# Editing a minibinder against an Entomospira 4'-phosphopantetheinyl transferase superfamily protein

The target is a 4'-phosphopantetheinyl transferase superfamily protein from Entomospira.

Target sequence: MISDVISIGHDICLIDRFEPLLYREAFLKTIFGDEELNQAESRNQYKSQYLAGSWVAKESLSKAFGLGIFDWYLPDAQWLHSQQKGGRMWFFTETCGLNPRGYIVKTSVSYESNLASAVTIVLKS

Starting binder: SLAPIPADSPEGRALIARTRRVVKRLRRAIYRNMMDGVDNAAEIRELISEFLALADRLPERARDLKRQAERYIRNVLAQLRREAQ

Predicted structure:
């Protein structure tokens, strides 16, 4: 089993920041993967919260790997709801610039009022 | 167009590094424009022009960098066109 935490990252953002972005679909495609956007569409009044959760998760992930969010292609890491897991989890492409292979990545996102917060922990697998 | 510079040469490595820096600056400029409402369309246009001047010379191993940058450019131009209507 995993013995040591290697790294941690945290971030927070305002959910309302995403309200004016909901109709900027082409811009959102530079941040979010196709399935992230597809799942966000099904959330109705919670679209901004869903996208804000994905954004802050990606920010915390980037920090945990010691990179800035402009150092890698953000759609390569999708924060997706999974019925099998009963929550959201990471799906990485093979070419993801974070090179997450060989690590276990755990992310938790919480919401309060107009805030989304995420913590990412990286462990050696 | 000019022939690609070999990636394993000092010139090829420098070209890839310069292109990465331009793409990073472009992504930040787009983010500031779209997320923060900064009026910097001139900066975005300059960075697109700078990228396009480098792109034809990129070696094949930098193909993913080129494709990703072109996707950013295509998406931002599409968005700016829609907002001008």
């Amino acid at each position: 089993m995993i013995s040591d935490v290697i790294s941690i990252g945290h971030d927070i953002c305002l959910i309302d920041r995403f309200e004016p972005l909901l109709y900027r679909e082409a811009f959102l495609k530079t941040i979010f993967g196709d399935e992230e956007l597809n799942q966000a569409e099904s959330r109705n009044q919670y679209k901004s919260q869903y996208l804000a959760g994905s954004w802050v998760a990606k920010e915390s992930l980037s920090k945990a790997f010691g990179l800035g969010i402009f150092d890698w292609y953000l759609p390569d890491a999708q924060w997706l709801h999974s019925q099998q897991k009963g929550g959201r989890m990471w799906f990485f492409t093979e070419t993801c610039g974070l090179n997450p292979r060989g690590y276990i990545v755990k992310t938790s996102v919480s919401y309060e009022s107009n805030l989304a917060s995420a913590v990412t922990i990286v462990l050696k697998s | 167009s000019l022939a690609p510079i070999p990636a394993d040469s000092p010139e090829g490595r420098a070209l890839i590094a310069r292109t990465r820096r331009v793409v990073k600056r472009l992504r930040r400029a787009i983010y500031r424009n779209m997320m923060d409402g900064v009026d910097n369309a001139a900066e975005i246009r300059e960075l697109i022009s700078e990228f396009l001047a480098l792109a034809d010379r990129l070696p094949e191993r930098a193909r993913d960098l080129k494709r990703q940058a072109e996707r950013y450019i295509r998406n931002v131009l599409a968005q700016l066109r829609r907002e001008a209507q």

Nothing here is measured at the bench: all structures and binding effects are computational predictions.

## Q79N

Q79N, in the binder's helix 3, ranks worse than the starting design, which remains the running best. Q79 rests against target R24 and A26 and hydrogen bonds to the A26 backbone. Asparagine has the same amide but is one methylene shorter, and it only grazes target A26 and F27. The likely problem is reach.

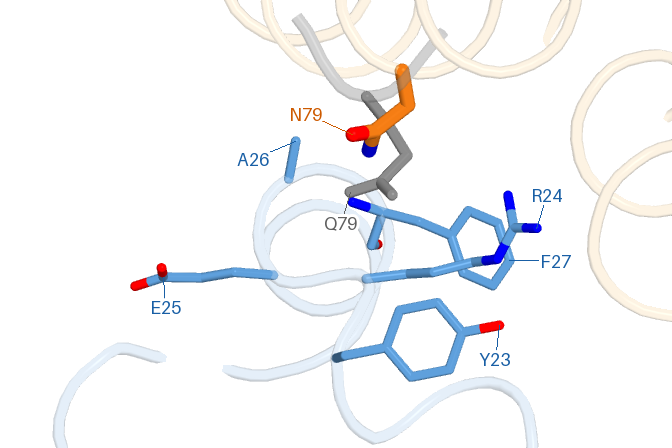
Q79N, with the old side chain in gray, the new one in orange and target residues Y23 through F27 in blue. Here and below, any dashes link polar atoms that lie close in one sampled model; the text follows the consensus of the predictions, so the two can differ.

## Q79E

The Q79E mutant scores below the running best. Glutamate keeps glutamine's length, still lies against target R24 and A26, and hydrogen bonds to the backbone of target E25 and A26. These contacts do not explain the drop, although partly burying a charge may cost more than burying a neutral amide.

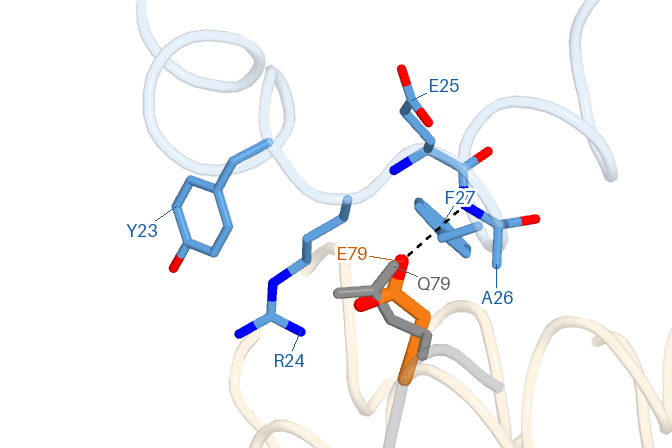
Q79E beside target Y23, R24, E25, A26 and F27.

## Q68W

Q68W, in helix 3, is predicted to be neutral and is not kept. Like glutamine, tryptophan sits against target Y73, and it adds a hydrogen bond to that residue. Binder V76 and L80 gain packing, but binder Y31 loses its hydrogen bond to target R17, and binder R27 its bond to the target F70 backbone. The gains and losses may simply cancel.

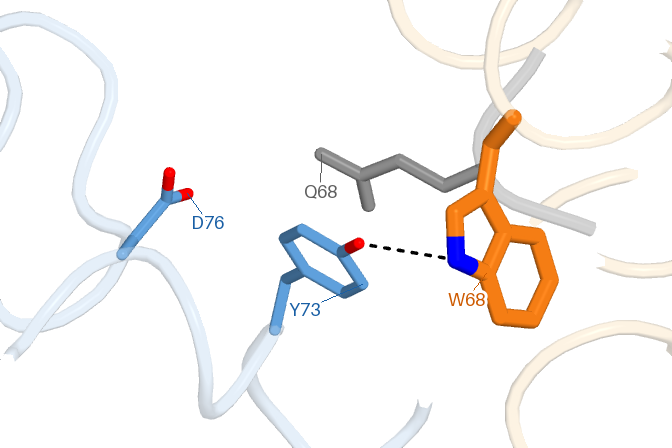
Q68W with target Y73 and D76.

## M34W

With M34W in helix 1, the binder is predicted to bind far more weakly. M34 nestles against target R24 and F27 and makes a backbone hydrogen bond with that arginine. Tryptophan touches both and reaches target A26, but the hydrogen bond disappears, and binder Y72 comes away from target Y73. A broad, rigid ring probably cannot settle where flexible methionine does.

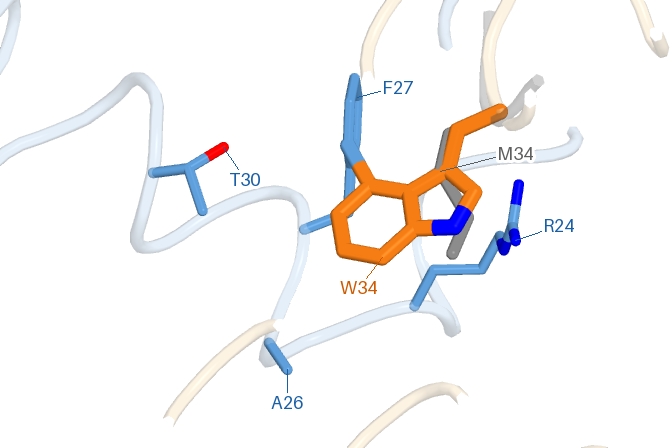
M34W among target R24, A26, F27 and T30.

## R71K

The predicted effect of R71K, in helix 3, is negative. Binder R71 hydrogen bonds to target Y73, whereas lysine hardly reaches it. Since the positive charge is preserved, arginine's length and its branched, hydrogen-bonding tip seem to be what matters.

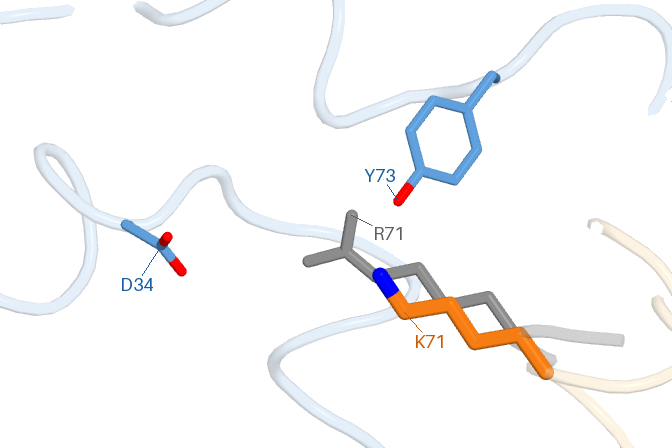
R71K near target D34 and Y73.

## M34D

M34D ranks far worse than the running best. The mutant cannot be placed reliably on the target, so there are no new contacts to interpret. A short, charged side chain is presumably a poor substitute for methionine against target F27. Taken with M34W, this suggests that the site is sensitive to both shape and hydrophobicity.

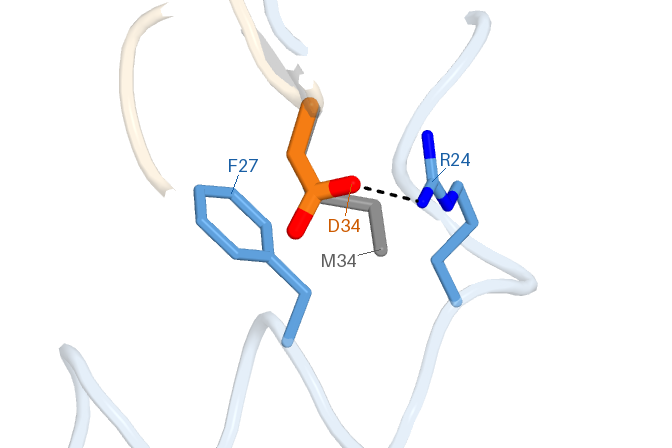
M34D with target R24 and F27.

## R27P

R27P, in helix 1, is predicted to be deleterious. The arginine lies along target F70 and hydrogen bonds to the backbone of the target loop at I69, F70 and W72. Proline cannot donate those bonds and merely brushes F70; it may also strain the helix. A new salt bridge from binder R71 to target D76 apparently does not compensate.

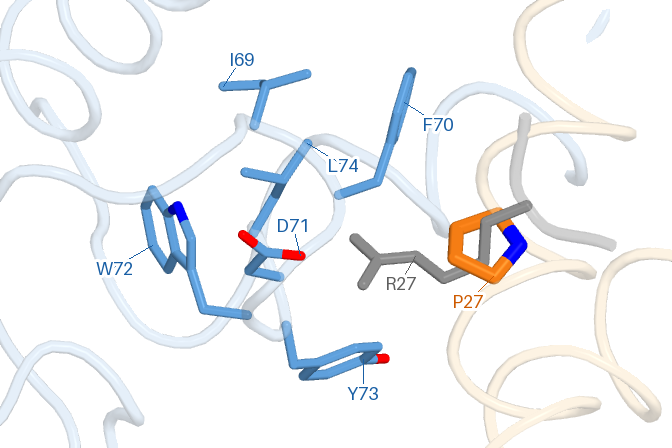
R27P beside target residues I69 through L74.

## E83W

The E83W mutant scores far below the running best. E83, near the end of helix 3, forms a salt bridge with target R24. Tryptophan makes only glancing contact with that arginine, and nearby binder Q79 loses its hydrogen bond to the target A26 backbone. The charge pair plausibly holds this end of the helix in place.

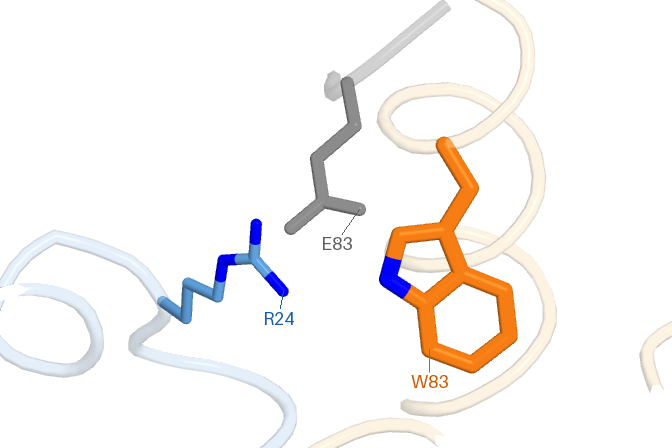
E83W and target R24, with the old binder superimposed on the new pose.

## K24D

Reversing a helix 1 charge with K24D is predicted to weaken binding. Binder K24 leans on target F70 and forms a salt bridge with target D71, while aspartate makes no lasting contact. Hydrogen bonds from binder R27 to the target I69 backbone and from binder Y31 to target R17 go as well. Aspartate is probably too short for the ring and unsuited to an acidic neighbour.

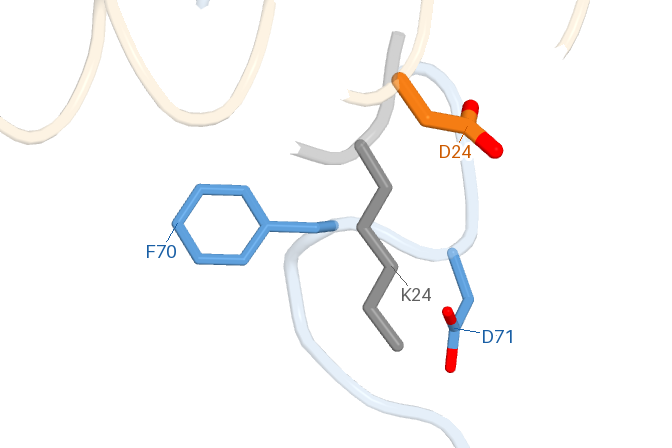
K24D with target F70 and D71.

## R28D

R28D, one turn further along helix 1, ranks about level with the running best and is not carried forward. Both side chains contact target F70. Elsewhere there are trades: binder R71 gains a salt bridge with target D34, for example, while binder M35 loses touch with target L21. Unlike K24, binder R28 has no salt bridge to lose, which may be why it tolerates reversal.

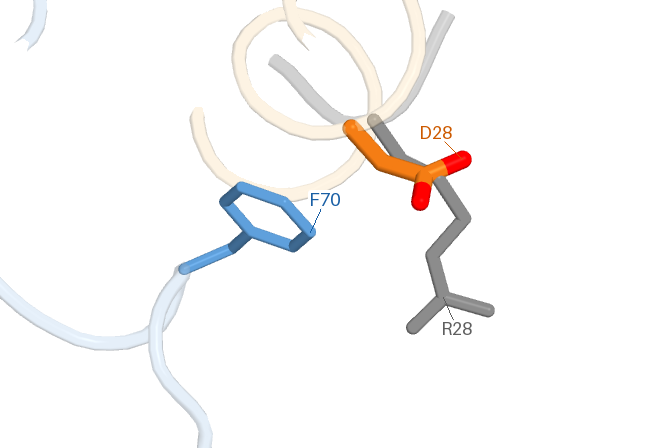
R28D next to target F70.

## I5L

I5L, in the binder's N-terminal loop, ranks better and becomes the running best. Neither isoleucine nor leucine stays in contact with the target. At the interface, binder Q68 gains hydrogen bonds to target D76 and T95, and binder R27 gains packing against target W72 while losing its bonds to the I69 and W72 backbone. Any effect seems indirect, and the contacts do not show how it arises.

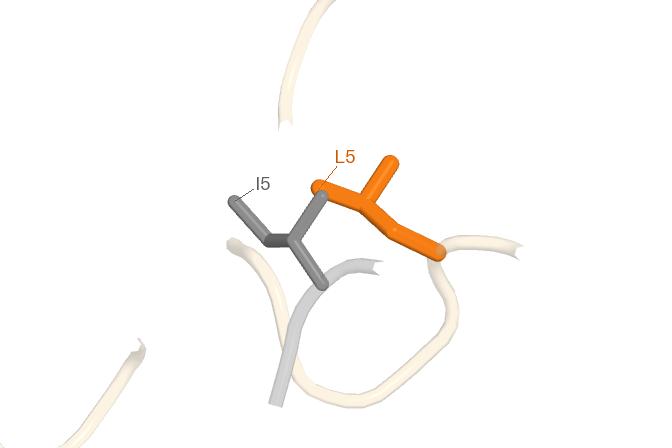
I5L, with the old binder superimposed on the new pose and no target residue near enough to draw.

## Q68N

Added to the I5L design, Q68N leaves the ranking essentially unchanged, so glutamine stays. Asparagine still sits against target Y73 but gives up the hydrogen bonds to target D76 and T95. Those bonds therefore look dispensable, though shifts elsewhere could mask their loss. What glutamine, asparagine and tryptophan share here is contact with Y73.

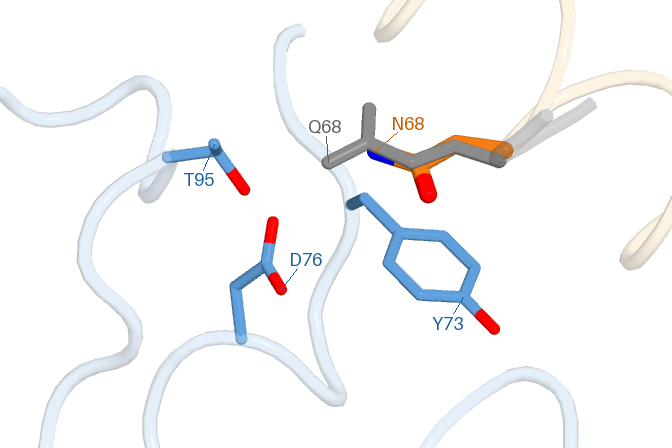
Q68N with target Y73, D76 and T95.

## Y31K

The helix 1 mutant Y31K is predicted to bind more weakly than the running best. The tyrosine ring lies against target W55 and F70. Lysine keeps the F70 contact, loses W55 and brings a positive charge close to target R17. Lost aromatic packing and charge repulsion could both contribute.

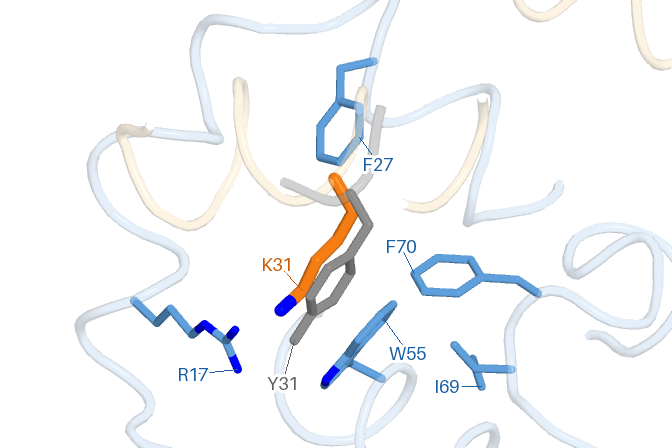
Y31K among target R17, F27, W55, I69 and F70.

## D64H

D64H, in helix 3, scores above the running best, which now becomes I5L+D64H. Aspartate touches target T95, whereas histidine has no persistent partner in this model. Binder R71 gains packing and a backbone hydrogen bond at target K29, and binder I30 meets target T30, while other contacts, including binder Q68's bond to T95, disappear. The helices may seat differently, but no direct histidine contact explains the gain.

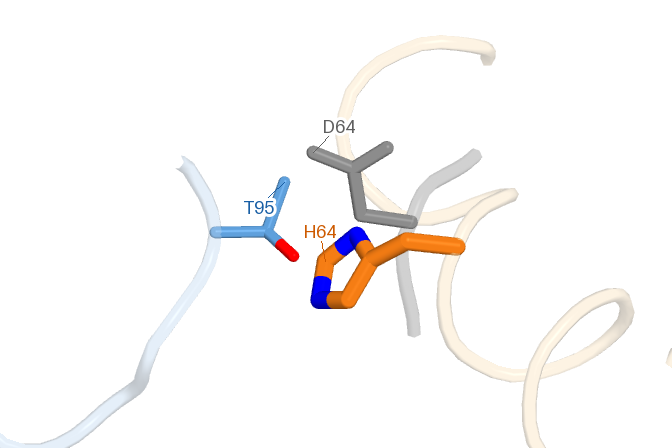
D64H near target T95.

## M35E

The predicted effect of M35E, in helix 1, is strongly negative. Methionine rests against target R17 and L21. Glutamate replaces that packing with a salt bridge to R17, while neighbouring binder D36 loses its own bridge to the same arginine. The mutant thus appears to give up hydrophobic contact just to exchange one charge pair for another.

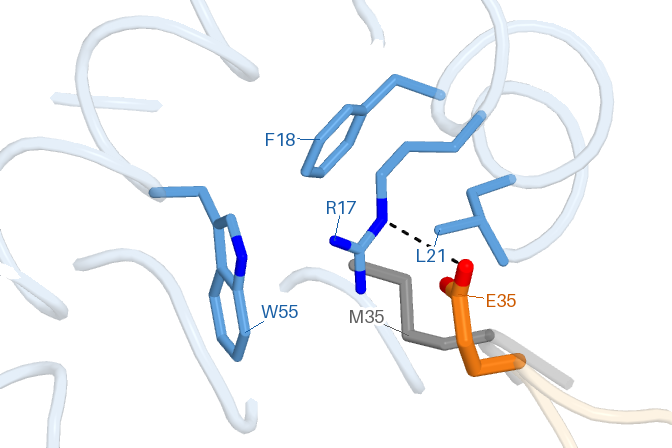
M35E with target R17, F18, L21 and W55.

## M35F

M35F is predicted to bind more tightly and joins I5L+D64H in the running best. Phenylalanine keeps the contacts with target R17 and L21 and extends to target F18, I31 and W55, suggesting that its ring fills a hydrophobic pocket more fully. Binder Y31 also picks up target I69. The salt bridge from binder D36 to target R17 is lost here too, so that loss alone is unlikely to explain the M35E result.

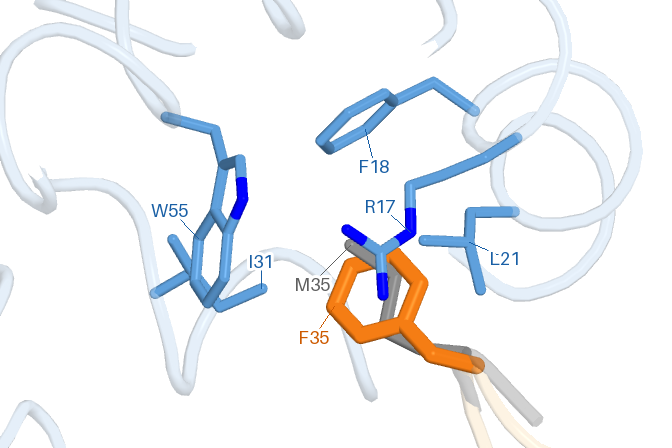
M35F among target R17, F18, L21, I31 and W55.

## E83M

E83M ranks far worse than the running best and is dropped. Methionine trades the salt bridge with target R24 for contact with target F27, which binder L80 then no longer touches. As with E83W, a hydrophobic side chain seems unable to make up for the missing charge pair.

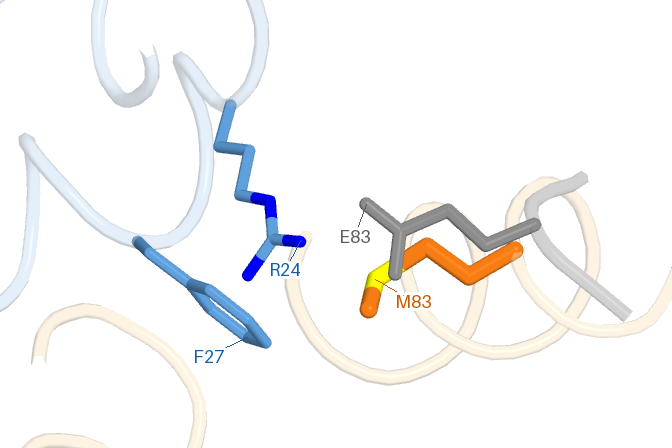
E83M with target R24 and F27.

## The resulting design

The overall best is I5L+D64H+M35F. It ranks far better than the starting design, and its interface is predicted with confidence. In this model binder H64 does touch target T95, so that contact appears to vary between predictions.

Final sequence: SLAPLPADSPEGRALIARTRRVVKRLRRAIYRNMFDGVDNAAEIRELISEFLALADRLPERARHLKRQAERYIRNVLAQLRREAQ

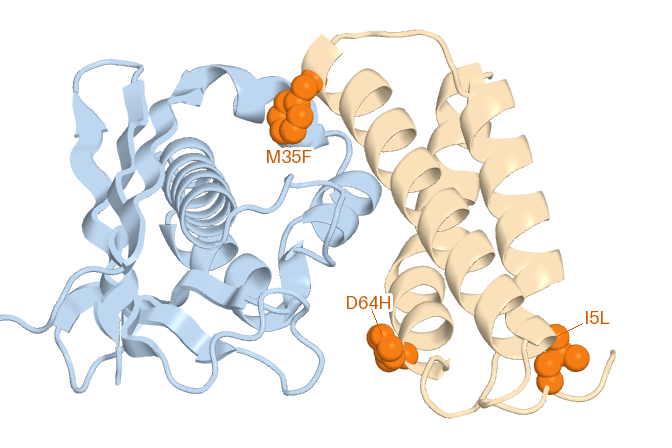
The final complex, with the target in pale blue, the binder in pale orange and the side chains changed by I5L+D64H+M35F as orange spheres.

## What this target wants from a binder

The predictions favor a hydrophobic centre on binder helix 1. Position 35 does best with phenylalanine, reaching target F18, L21, I31 and W55. Position 34 prefers flexible methionine against target F27 to either tryptophan or aspartate, and position 31 prefers tyrosine to lysine against target W55 and F70.

Around that centre, they favor polar side chains with matching charge and enough reach. On helix 1, these are lysine at 24 for target D71 and arginine at 27 for the loop backbone around target F70. On helix 3, they are arginine at 71 for target Y73, glutamine at 79 beside target A26 and, especially, glutamate at 83 for target R24. Binder positions 28 and 68 tolerate the edits tried, while leucine at 5 and histidine at 64 are favored for unclear reasons.

The largest predicted penalties come from an acid at binder position 34 or 35, tryptophan at 34, or a hydrophobic replacement for E83. The predictions also argue against aspartate at 24, proline at 27, lysine at 71, and a shorter or acidic side chain at 79.